These structures and binding outcomes are all computed predictions, and only experiments could confirm them.

Target, a Peptidase C39 domain-containing protein from Candidatus Pacearchaeota: MMVQIPYYEQETNYTCGPACMRMVLGSLGIKKSEKQITKLIGTNKIRGTNHRDFLSVVEKYKLRYSVQREATIDELKYFYKNHYKIIVCYFHPTEKIGHYAVVRKLTPTKITLMDPVDGPNKTYSLSYFQKIWSSRKTYNKERSWLMAIRN
Starting binder, a nanobody: QVQLVESGGGLVQPGGSLRLSCAASGSTDDIINRGWYRQAPGKQRELVAHILILGRARYADSVKGRFTISRDNAKNTVYLQMNSLKPEDTAVYYCNENWNFYDSDVGLGVGGDSSWGQGTQVTVSS

Predicted starting complex, target first:
């Protein structure tokens, strides 16, 4: 049975990280506002959300997690098949900035994102996603970043 | 629940090689992360190597190119092949099993609770 992930649009132009974490926590039964998560993470207008900032949340709620850079598509598929909730950081081709989104669905050829800007069903081919996921223009210039989370 | 048993430590001359083994008993969950840490006298325990879920390896800069981590899932065992050993490698080496792992801008390591072996001494004598 697939657990539904609640969709949340980001409330400000710098809170894609908190919005993604809110979606993940909601799917695990932890209900928090974007503002509560922004405070816990330390997201701000200047630097947004650093990759490391997510650790404070998963450690607070004693969640299981794997934070990886230079991850492969096969690793992404592995976490998906094992029921992890997955946050990715990629280069958003329209906004042209590093951007966080939650993986909603993964098939052999396509990825569907719950994207805090683009909505709950943003779909890319996996080959195209790999290009924007592995881009050096992602946040912190860390290529192919993911955070896999479960309880 | 899980017991981790390290073996293969010993005394070796500089430039020599050793192979450490870490056998796990109890849990066989394939999601769990495995790695090697070491602690020299008077120093903090530090990560040496980590093997990721699908076999991709990550290493501390100080051992990269000299040490190789590998895994045998059938034996539930993780290995650390240590080549070109230096006196600075002298330490107690610990096997680790942890649900949580990070390789990020904060560094490379494990978080939360983890299981540790008793350790095996490696001494590189010049």
């Amino acid at each position: 049975m697939m657990v539904q992930i609640p969709y949340y649009e980001q409330e400000t132009n710098y809170t894609c990280g908190p919005a993604c974490m809110r979606m993940v926590l909601g799917s695990l039964g932890i209900k928090k506002s974007e503002k509560q998560i922004t405070k816990l993470i330390g997201t701000n207008k200047i630097r947004g959300t650093n990759h490391r900032d997510f650790l404070s949340v998963v450690e607070k709620y004693k969640l299981r997690y794997s934070v990886q850079r230079e991850a492969t598509i096969d690793e992404l598929k592995y976490f998906y098949k094992n029921h992890y909730k997955i946050i990715v950081c990629y280069f958003h081709p329209t906004e042209k900035i590093g951007h966080y989104a939650v993986v909603r669905k993964l098939t052999p050829t396509k990825i569907t994102l719950m994207d805090p800007v683009d909505g709950p069903n943003k779909t890319y081919s996996l080959s195209y996603f790999q290009k924007i996921w592995s881009s050096r223009k992602t946040y912190n210039k860390e290529r192919s970043w993911l955070m896999a989370i479960r309880n | 629940q899980v017991q981790l048993v390290e073996s293969g430590g010993g005394l070796v001359q500089p430039g020599g090689s050793l192979r450490l083994s870490c056998a796990a008993s109890g849990s066989t969950d394939d999601i769990i992360n495995r790695g090697w840490y070491r602690q020299a006298p008077g120093k903090q325990r530090e990560l040496v190597a980590h093997i990721l879920i699908l076999g991709r390896a990550r290493y501390a800069d100080s051992v990269k190119g000299r040490f190789t981590i590998s895994r045998d899932n059938a034996k539930n065992t993780v290995y650390l092949q240590m080549n070109s050993l230096k006196p600075e490698d002298t330490a107690v080496y610990y096997c680790n099993e942890n649900w949580n792992f990070y390789d990020s801008d904060v560094g490379l390591g494990v978080g939360g609770d983890s299981s540790w072996g008793q350790g095996t001494q490696v001494t590189v004598s010049s």

## Trial 1: positions 58, 99 and 100

Which better describes the R58K/W99F/N100S mutant: a stronger binder than the parent, or a weaker one?

Prediction: A stronger binder. All three changes carry forward into a new parent. In CDR2, R58 sits close to target R69, like charge facing like; K58 barely touches it. In CDR3, F99 still packs against target R64, and the S100 side chain keeps N100's hydrogen bond to the backbone of target Y65. The backbone of S104 gains a hydrogen bond to R69. Less crowding of positive charge may help, but the three changes share the credit.

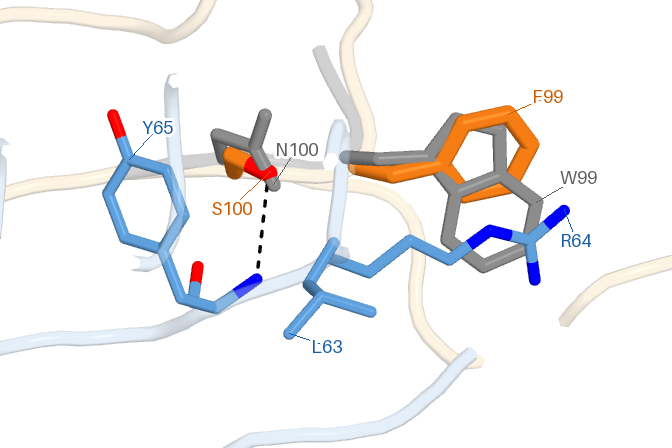
Close-up of W99F and N100S beside target L63, R64 and Y65, with old side chains gray, new ones orange and target residues blue. In every panel, a dashed line is a polar contact in that particular model; the text counts only contacts that most of the models share.

## Trial 2: positions 53 and 102

True or false: with I53T/Y102N, the nanobody no longer binds the target as well as the parent.

Prediction: True, it binds far less well, and the parent stays. In the parent, I53 (CDR2) packs on target Y78, while Y102 (CDR3) packs on target L55, Y65 and V67. The mutant has no reliably modelled placement, so its contacts can't be read. Both changes put a smaller, polar side chain where a larger, more hydrophobic one was packing, a plausible cause of the loss.

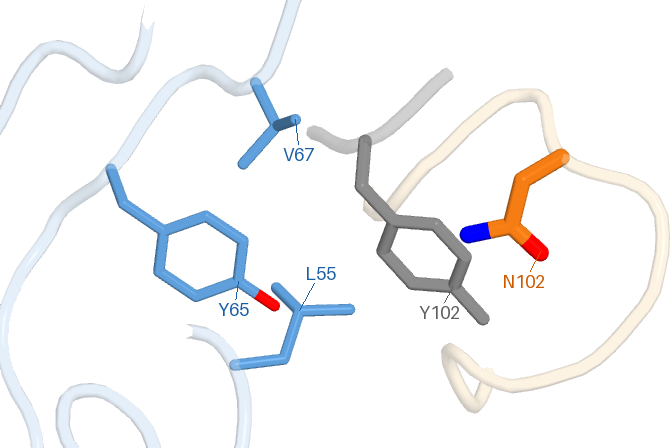
Close-up of Y102N, laid onto the earlier design's pose, with target L55, Y65 and V67.

## Trial 3: positions 54 and 102

Is the L54W/Y102D mutant an improvement over the parent for binding the target?

Prediction: No, it's a large step backward; the parent stays. L54 (CDR2) packs on target D74, E75 and Y78; W54 keeps only the last two. D102 gains a salt bridge with target R69 but loses the tyrosine's packing on L55 and Y65. Elsewhere, the binder's D29 loses its salt bridge with target R64. One new charge pair apparently doesn't repay the lost contacts, though the two changes can't be separated.

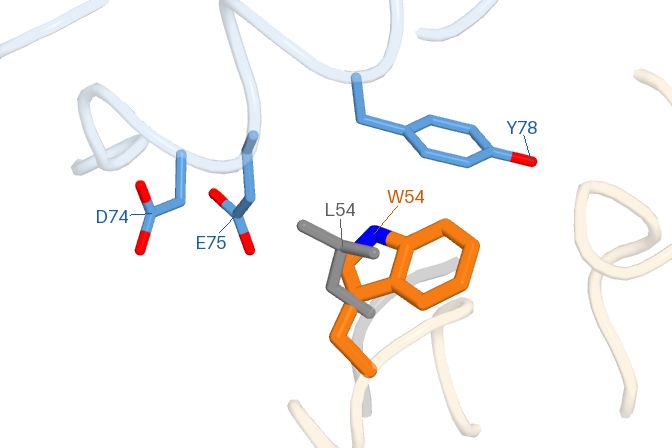
Close-up of L54W with target D74, E75 and Y78.

## Trial 4: positions 54, 104 and 105

What is the expected affinity change for the L54T/S104N/D105S mutant?

Prediction: A large decrease, so the parent stays. T54 keeps packing on target Y78 but not on D74 or E75. N104 loses the backbone hydrogen bond to target R69, and S105, uncharged, can't keep D105's salt bridge with target R52. The whole pose shifts, and F99 and S100 lose their contacts with target R64 and Y65. The damage reaches well beyond the changed positions, so no single change can be blamed.

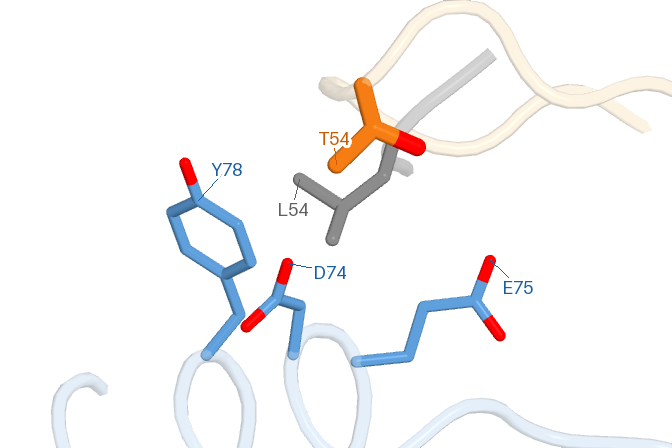
Close-up of L54T with target D74, E75 and Y78.

## Trial 5: positions 52 and 104

Is L52G/S104F expected to increase the affinity of the nanobody for the target?

Prediction: No; a large decrease is expected, and the parent stays. L52 (CDR2) only grazes target Q68 and E75, and G52 touches nothing steadily. F104 (CDR3) loses the backbone hydrogen bond to target R69. The pose shifts, costing the binder's D29 and D105 their salt bridges with target R64 and R52. Swapping a small residue for a bulky one at 104 may contribute, but that is only an inference.

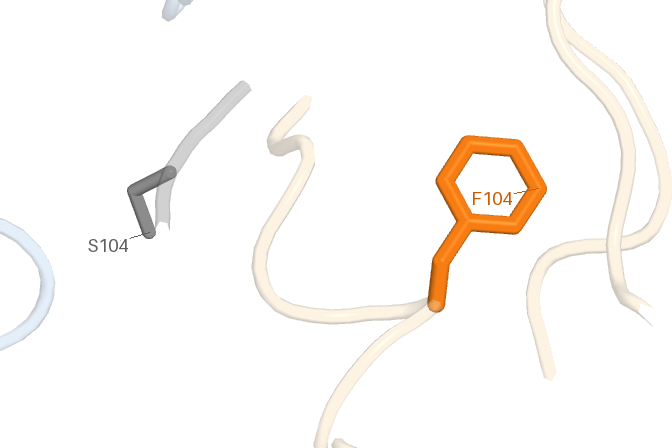
Close-up of S104F, with the old binder laid onto the new pose and no target residue close enough to be drawn.

## Trial 6: positions 29, 52 and 56

Which better describes the D29Y/L52R/R56H mutant: a stronger binder than the parent, or a weaker one?

Prediction: A far weaker one; the parent stays. Y29 (CDR1) packs on target Y65 but gives up D29's salt bridge with R64. In CDR2, R52 gains a salt bridge with target E75 and hydrogen bonds to the backbone of R69 and E70. R56 had been doing similar work, and H56 holds nothing steadily. The pose is different, so an arginine at 52 seems a poor substitute for one at 56.

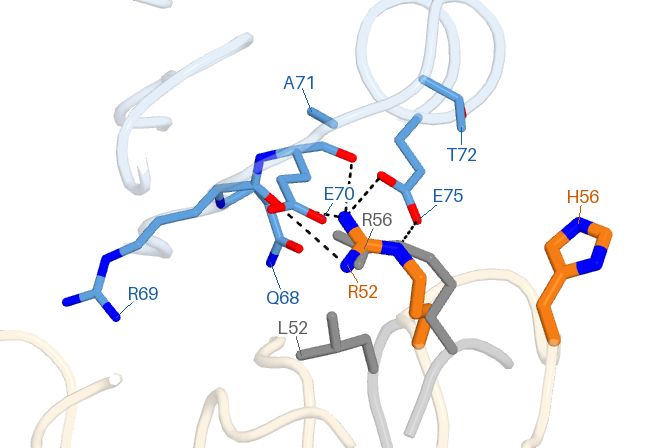
Close-up of L52R and R56H with target Q68, R69, E70, A71, T72 and E75.

## Trial 7: positions 101, 102 and 104

True or false: with F101Y/Y102R/S104N, the nanobody no longer binds the target as well as the parent.

Prediction: True, it binds less well, and the parent stays. Y101 keeps F101's backbone hydrogen bonds with target Y65 and V67, and N104 keeps the backbone bond to R69. R102, however, makes only slight contact with L55, Y65 and V67, where Y102 packed firmly. The D29 salt bridge with R64 also goes. Losing the aromatic ring at 102 is a likely factor, though not an isolated one.

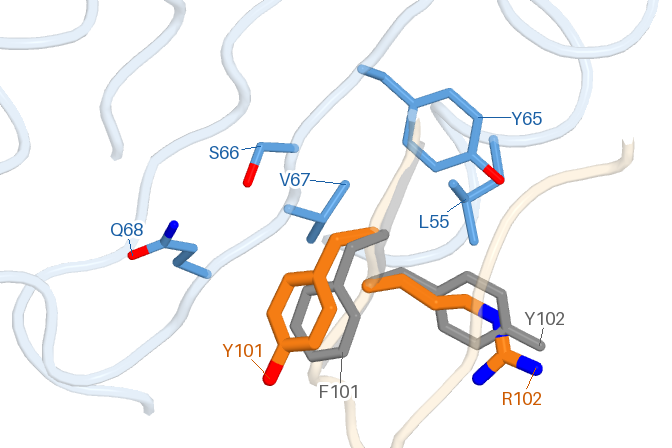
Close-up of F101Y and Y102R with target L55, Y65, S66, V67 and Q68.

## Trial 8: positions 56, 99 and 102

Is the R56E/F99P/Y102T mutant an improvement over the parent for binding the target?

Prediction: No, it's a large step backward, and the parent stays. R56 forms a salt bridge with target E75, F99 packs on R64, and Y102 packs on L55, Y65 and V67. No trustworthy pose emerges for the mutant, so its contacts are unknown. At 56 the change reverses the charge, which would set negative against negative at E75; the other two changes remove aromatic rings.

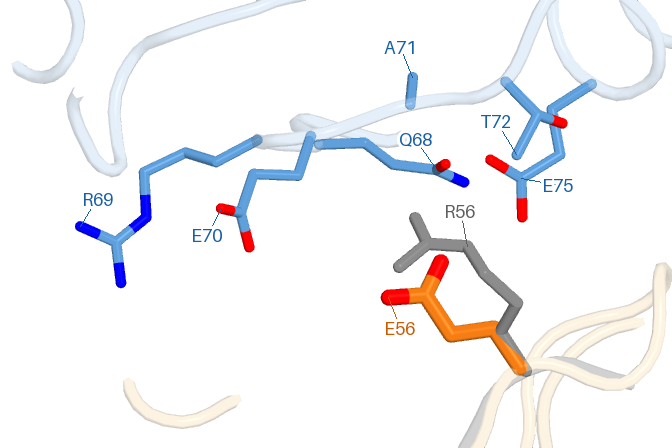
Close-up of R56E, laid onto the earlier design's pose, with target Q68, R69, E70, A71, T72 and E75.

## Trial 9: positions 29, 54 and 101

What is the expected affinity change for the D29N/L54E/F101Y mutant?

Prediction: A large decrease; the parent stays. N29 loses the salt bridge with target R64, and E54 only brushes Y78. The pose shifts: Y101 packs on target Q68 and R69 but loses the backbone bonds to Y65 and V67, and S100 lets go of Y65. A negative charge at 54, near target D74 and E75, is likely unwelcome, although three changes came together.

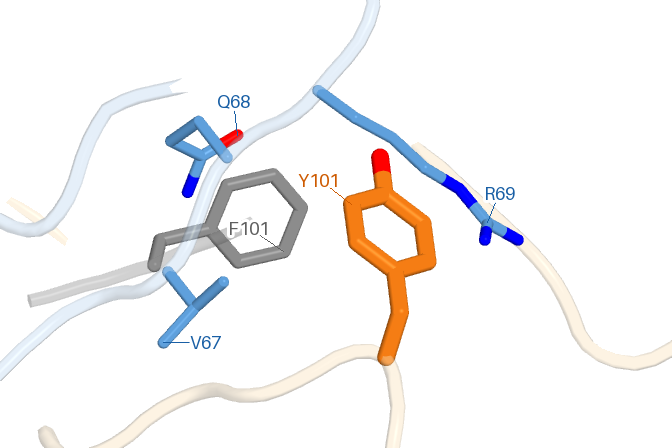
Close-up of F101Y, with the old binder laid onto the new pose, and target V67, Q68 and R69.

## Trial 10: positions 52, 99 and 105

Is L52S/F99Q/D105Q expected to increase the affinity of the nanobody for the target?

Prediction: No; a large decrease is expected, and the parent stays. L52 has only faint contact to lose, but F99 packs on target R64 and D105 forms a salt bridge with target R52. The mutant's placement is too uncertain to show what replaces them. Glutamine at 99 lacks the aromatic ring that lies against R64, which may be part of the problem.

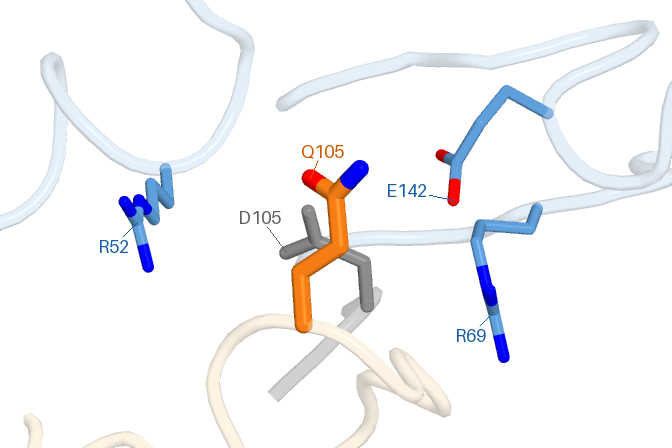
Close-up of D105Q with target R52, R69 and E142.

## Trial 11: positions 54 and 102

Which better describes the L54M/Y102W mutant: a stronger binder than the parent, or a weaker one?

Prediction: A far weaker one, so the parent stays. Both changes look mild: methionine is hydrophobic like leucine, and tryptophan is aromatic like tyrosine. Yet the model finds no dependable pose, leaving the packing of L54 on target D74, E75 and Y78, and of Y102 on L55, Y65 and V67, without a confirmed replacement. The contacts don't explain why the loss is so large.

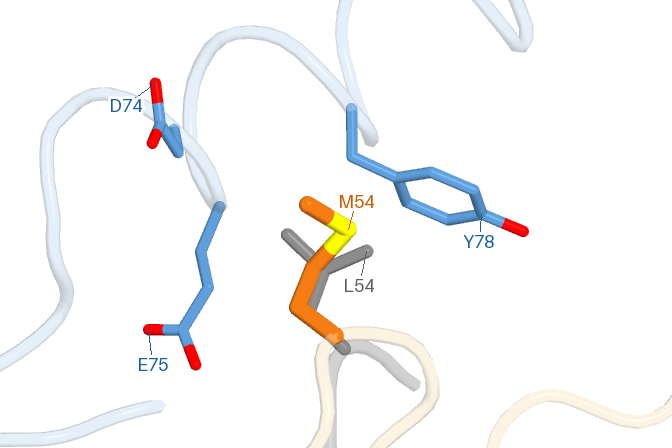
Close-up of L54M with target D74, E75 and Y78.

## Trial 12: positions 29, 103 and 109

True or false: with D29K/D103E/G109Y, the nanobody no longer binds the target as well as the parent.

Prediction: False; it binds better now, and all three changes carry forward. K29 loses D29's salt bridge with target R64, but neighboring D30 forms salt bridges with R64 and R150. E103 (CDR3) keeps the backbone pairing with target V67 and trades D103's salt bridge with R69 for a side-chain hydrogen bond to R69's backbone. Y109, replacing a glycine that touched nothing, packs on target L55. That added aromatic surface may help, but the gain belongs to the set.

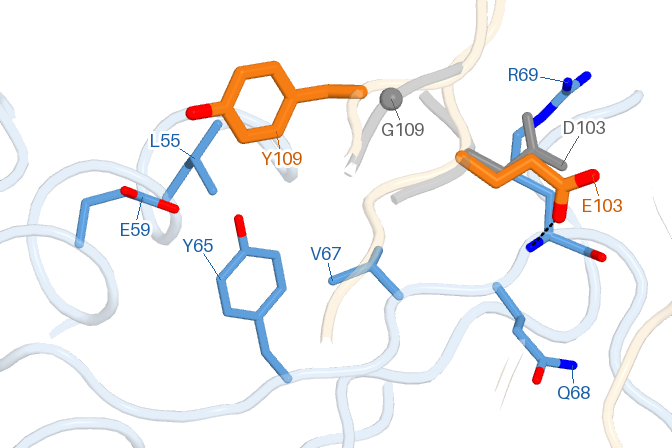
Close-up of D103E and G109Y with target L55, E59, Y65, V67, Q68 and R69.

## Trial 13: positions 52, 53 and 103

Is the L52M/I53V/E103I mutant an improvement over the parent for binding the target?

Prediction: No, it's a step backward; the parent stays. M52 makes only faint contact, and V53 still packs on target Y78. I103 keeps the backbone pairing with target V67 but, being nonpolar, can't keep E103's side-chain hydrogen bond to the backbone of R69. Y109 also loses its packing on L55. The lost hydrogen bond is a reasonable suspect, not a proven one.

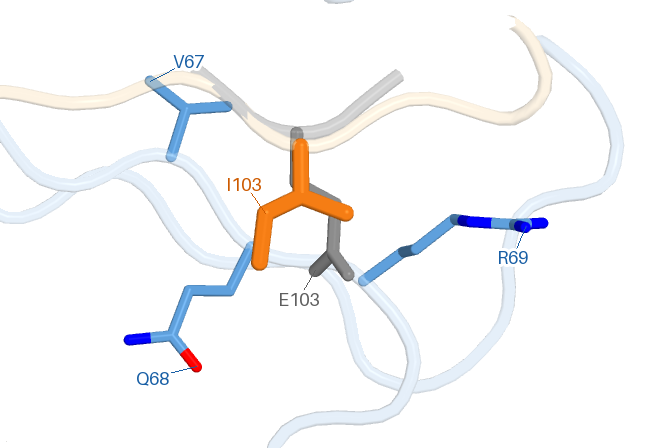
Close-up of E103I with target V67, Q68 and R69.

## Trial 14: positions 102, 103 and 109

What is the expected affinity change for the Y102D/E103Q/Y109S mutant?

Prediction: A large decrease, and the parent stays. In this parent, Y102 packs on target H51, R52 and V67 and hydrogen-bonds to the backbone of H51 and R52. D102 keeps only V67, adding a salt bridge with R69. Q103 preserves E103's contacts, while S109 loses Y109's packing on L55. Suspicion therefore falls on the two lost aromatic rings, which can't be told apart here.

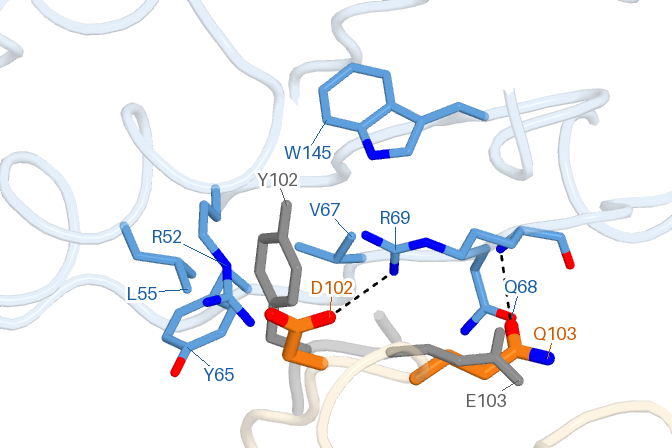
Close-up of Y102D and E103Q with target R52, L55, Y65, V67, Q68, R69 and W145.

## Trial 15: positions 54 and 100

Is L54I/S100Q expected to increase the affinity of the nanobody for the target?

Prediction: No; a large decrease is expected, and the parent stays. I54 still packs on target E75 and Y78 but loses D74. Q100 still packs on Y65, but its side chain now hydrogen-bonds to the backbone of L63 instead of Y65. F101 loses its packing on S66 and Q68. The longer glutamine may disturb this stretch of CDR3, yet the contacts only partly account for so large a drop.

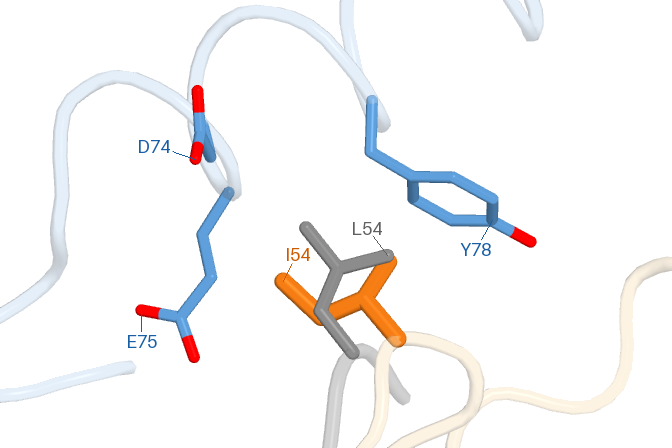
Close-up of L54I with target D74, E75 and Y78.

## Trial 16: positions 30, 54 and 101

Which better describes the D30H/L54V/F101G mutant: a stronger binder than the parent, or a weaker one?

Prediction: A far weaker one; the parent stays. H30 (CDR1) keeps a hydrogen bond to target R150 but loses D30's salt bridges with R64 and R150. V54 loses contact with D74. G101 keeps the backbone bonds to Y65 and V67, but with no side chain it can't pack on S66 and Q68. Each change gives something up, so the blame stays shared.

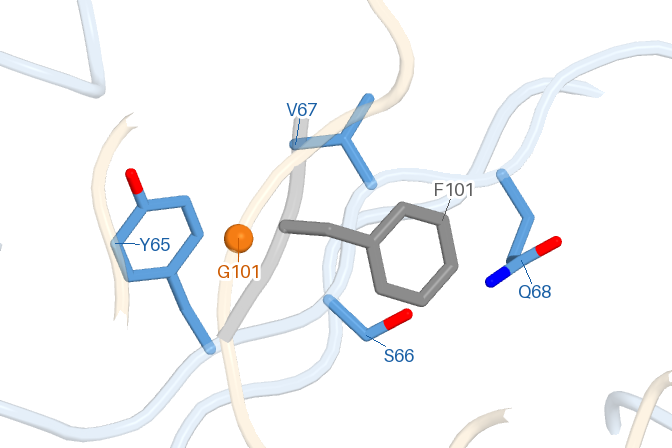
Close-up of F101G with target Y65, S66, V67 and Q68.

## Trial 17: positions 98 and 105

True or false: with N98A/D105P, the nanobody no longer binds the target as well as the parent.

Prediction: False; it binds better now, and both changes carry forward. In this parent, D105 lies near target E142, negative beside negative. P105 has no charge and packs on R69 and E142 instead. Position 98 has no steady contact before or after. Relief of that repulsion is a likely reason, though N98A hasn't been tested apart from it.

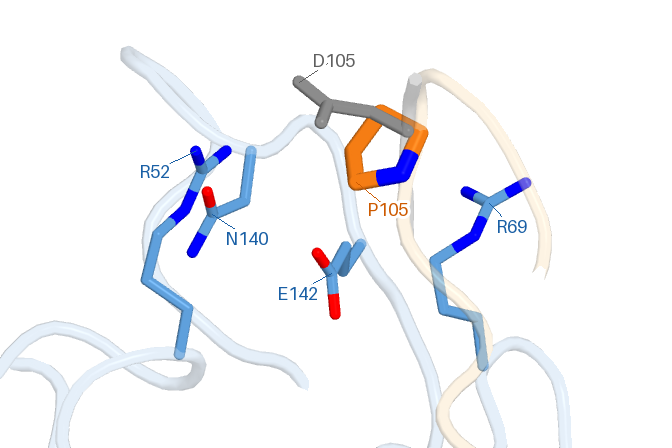
Close-up of D105P with target R52, R69, N140 and E142.

## Trial 18: positions 32, 52 and 56

Is the I32V/L52F/R56Y mutant an improvement over the parent for binding the target?

Prediction: No, it's a large step backward, and the parent stays. V32 (CDR1) loses I32's packing on target F79. F52 gains packing on E75, Y78 and F79. Y56 hydrogen-bonds to D74 and packs on E75, but loses R56's salt bridge with E75 and its hydrogen bond to the backbone of E70. Tyrosine carries no positive charge to pair with E75, which may outweigh the new packing.

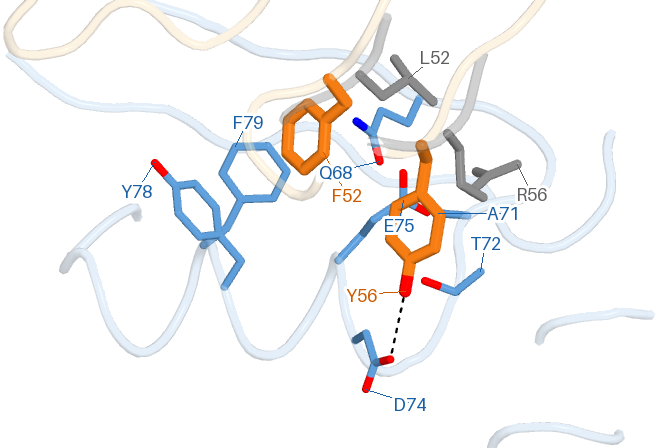
Close-up of L52F and R56Y with target Q68, A71, T72, D74, E75, Y78 and F79.

## The best design and what this target wants

The overall best is the parent left by N98A/D105P, predicted to bind far better than the starting nanobody.

Final binder: QVQLVESGGGLVQPGGSLRLSCAASGSTKDIINRGWYRQAPGKQRELVAHILILGRAKYADSVKGRFTISRDNAKNTVYLQMNSLKPEDTAVYYCNEAFSFYESPVGLYVGGDSSWGQGTQVTVSS

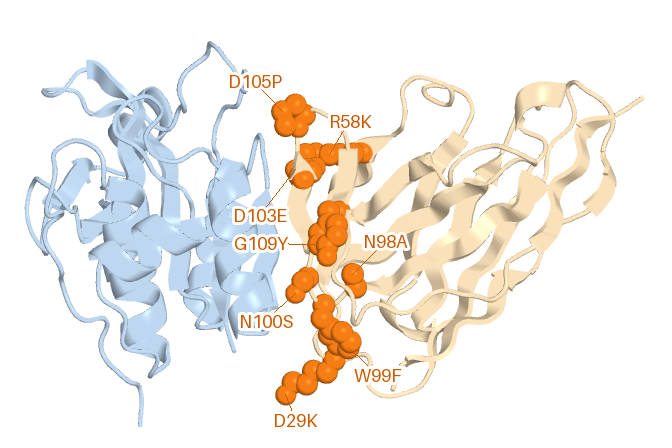
The whole final complex, target pale blue and binder pale orange, with side chains that differ from the start shown as orange spheres.

The predictions favor hydrophobic side chains in CDR2 facing target Y78: leucine at 54 and isoleucine at 53. Six replacements at 54, even similar ones, came with large predicted losses, though always beside other changes. Keep arginine at 56, opposite E75; histidine, glutamate and tyrosine all appeared in much weaker mutants.

In CDR3, the predictions favor aromatic residues at 99, 101 and 102, against R64, the Y65–Q68 strand, and the R52 and V67 area. Tyrosine is the safest choice at 102, since even tryptophan came with a loss. A small serine suits 100, and glutamate at 103 and tyrosine at 109 belong to the best design.

Charge needs matching to its surroundings: a negative residue at 30 suits R64 and R150, while near E142 an uncharged proline at 105 looks better than aspartate. Avoid negative charge at 54 or 56, and avoid trading packed side chains for small polar ones. Because nearly every lesson comes from combined changes, single changes at these positions would be the clearest next test.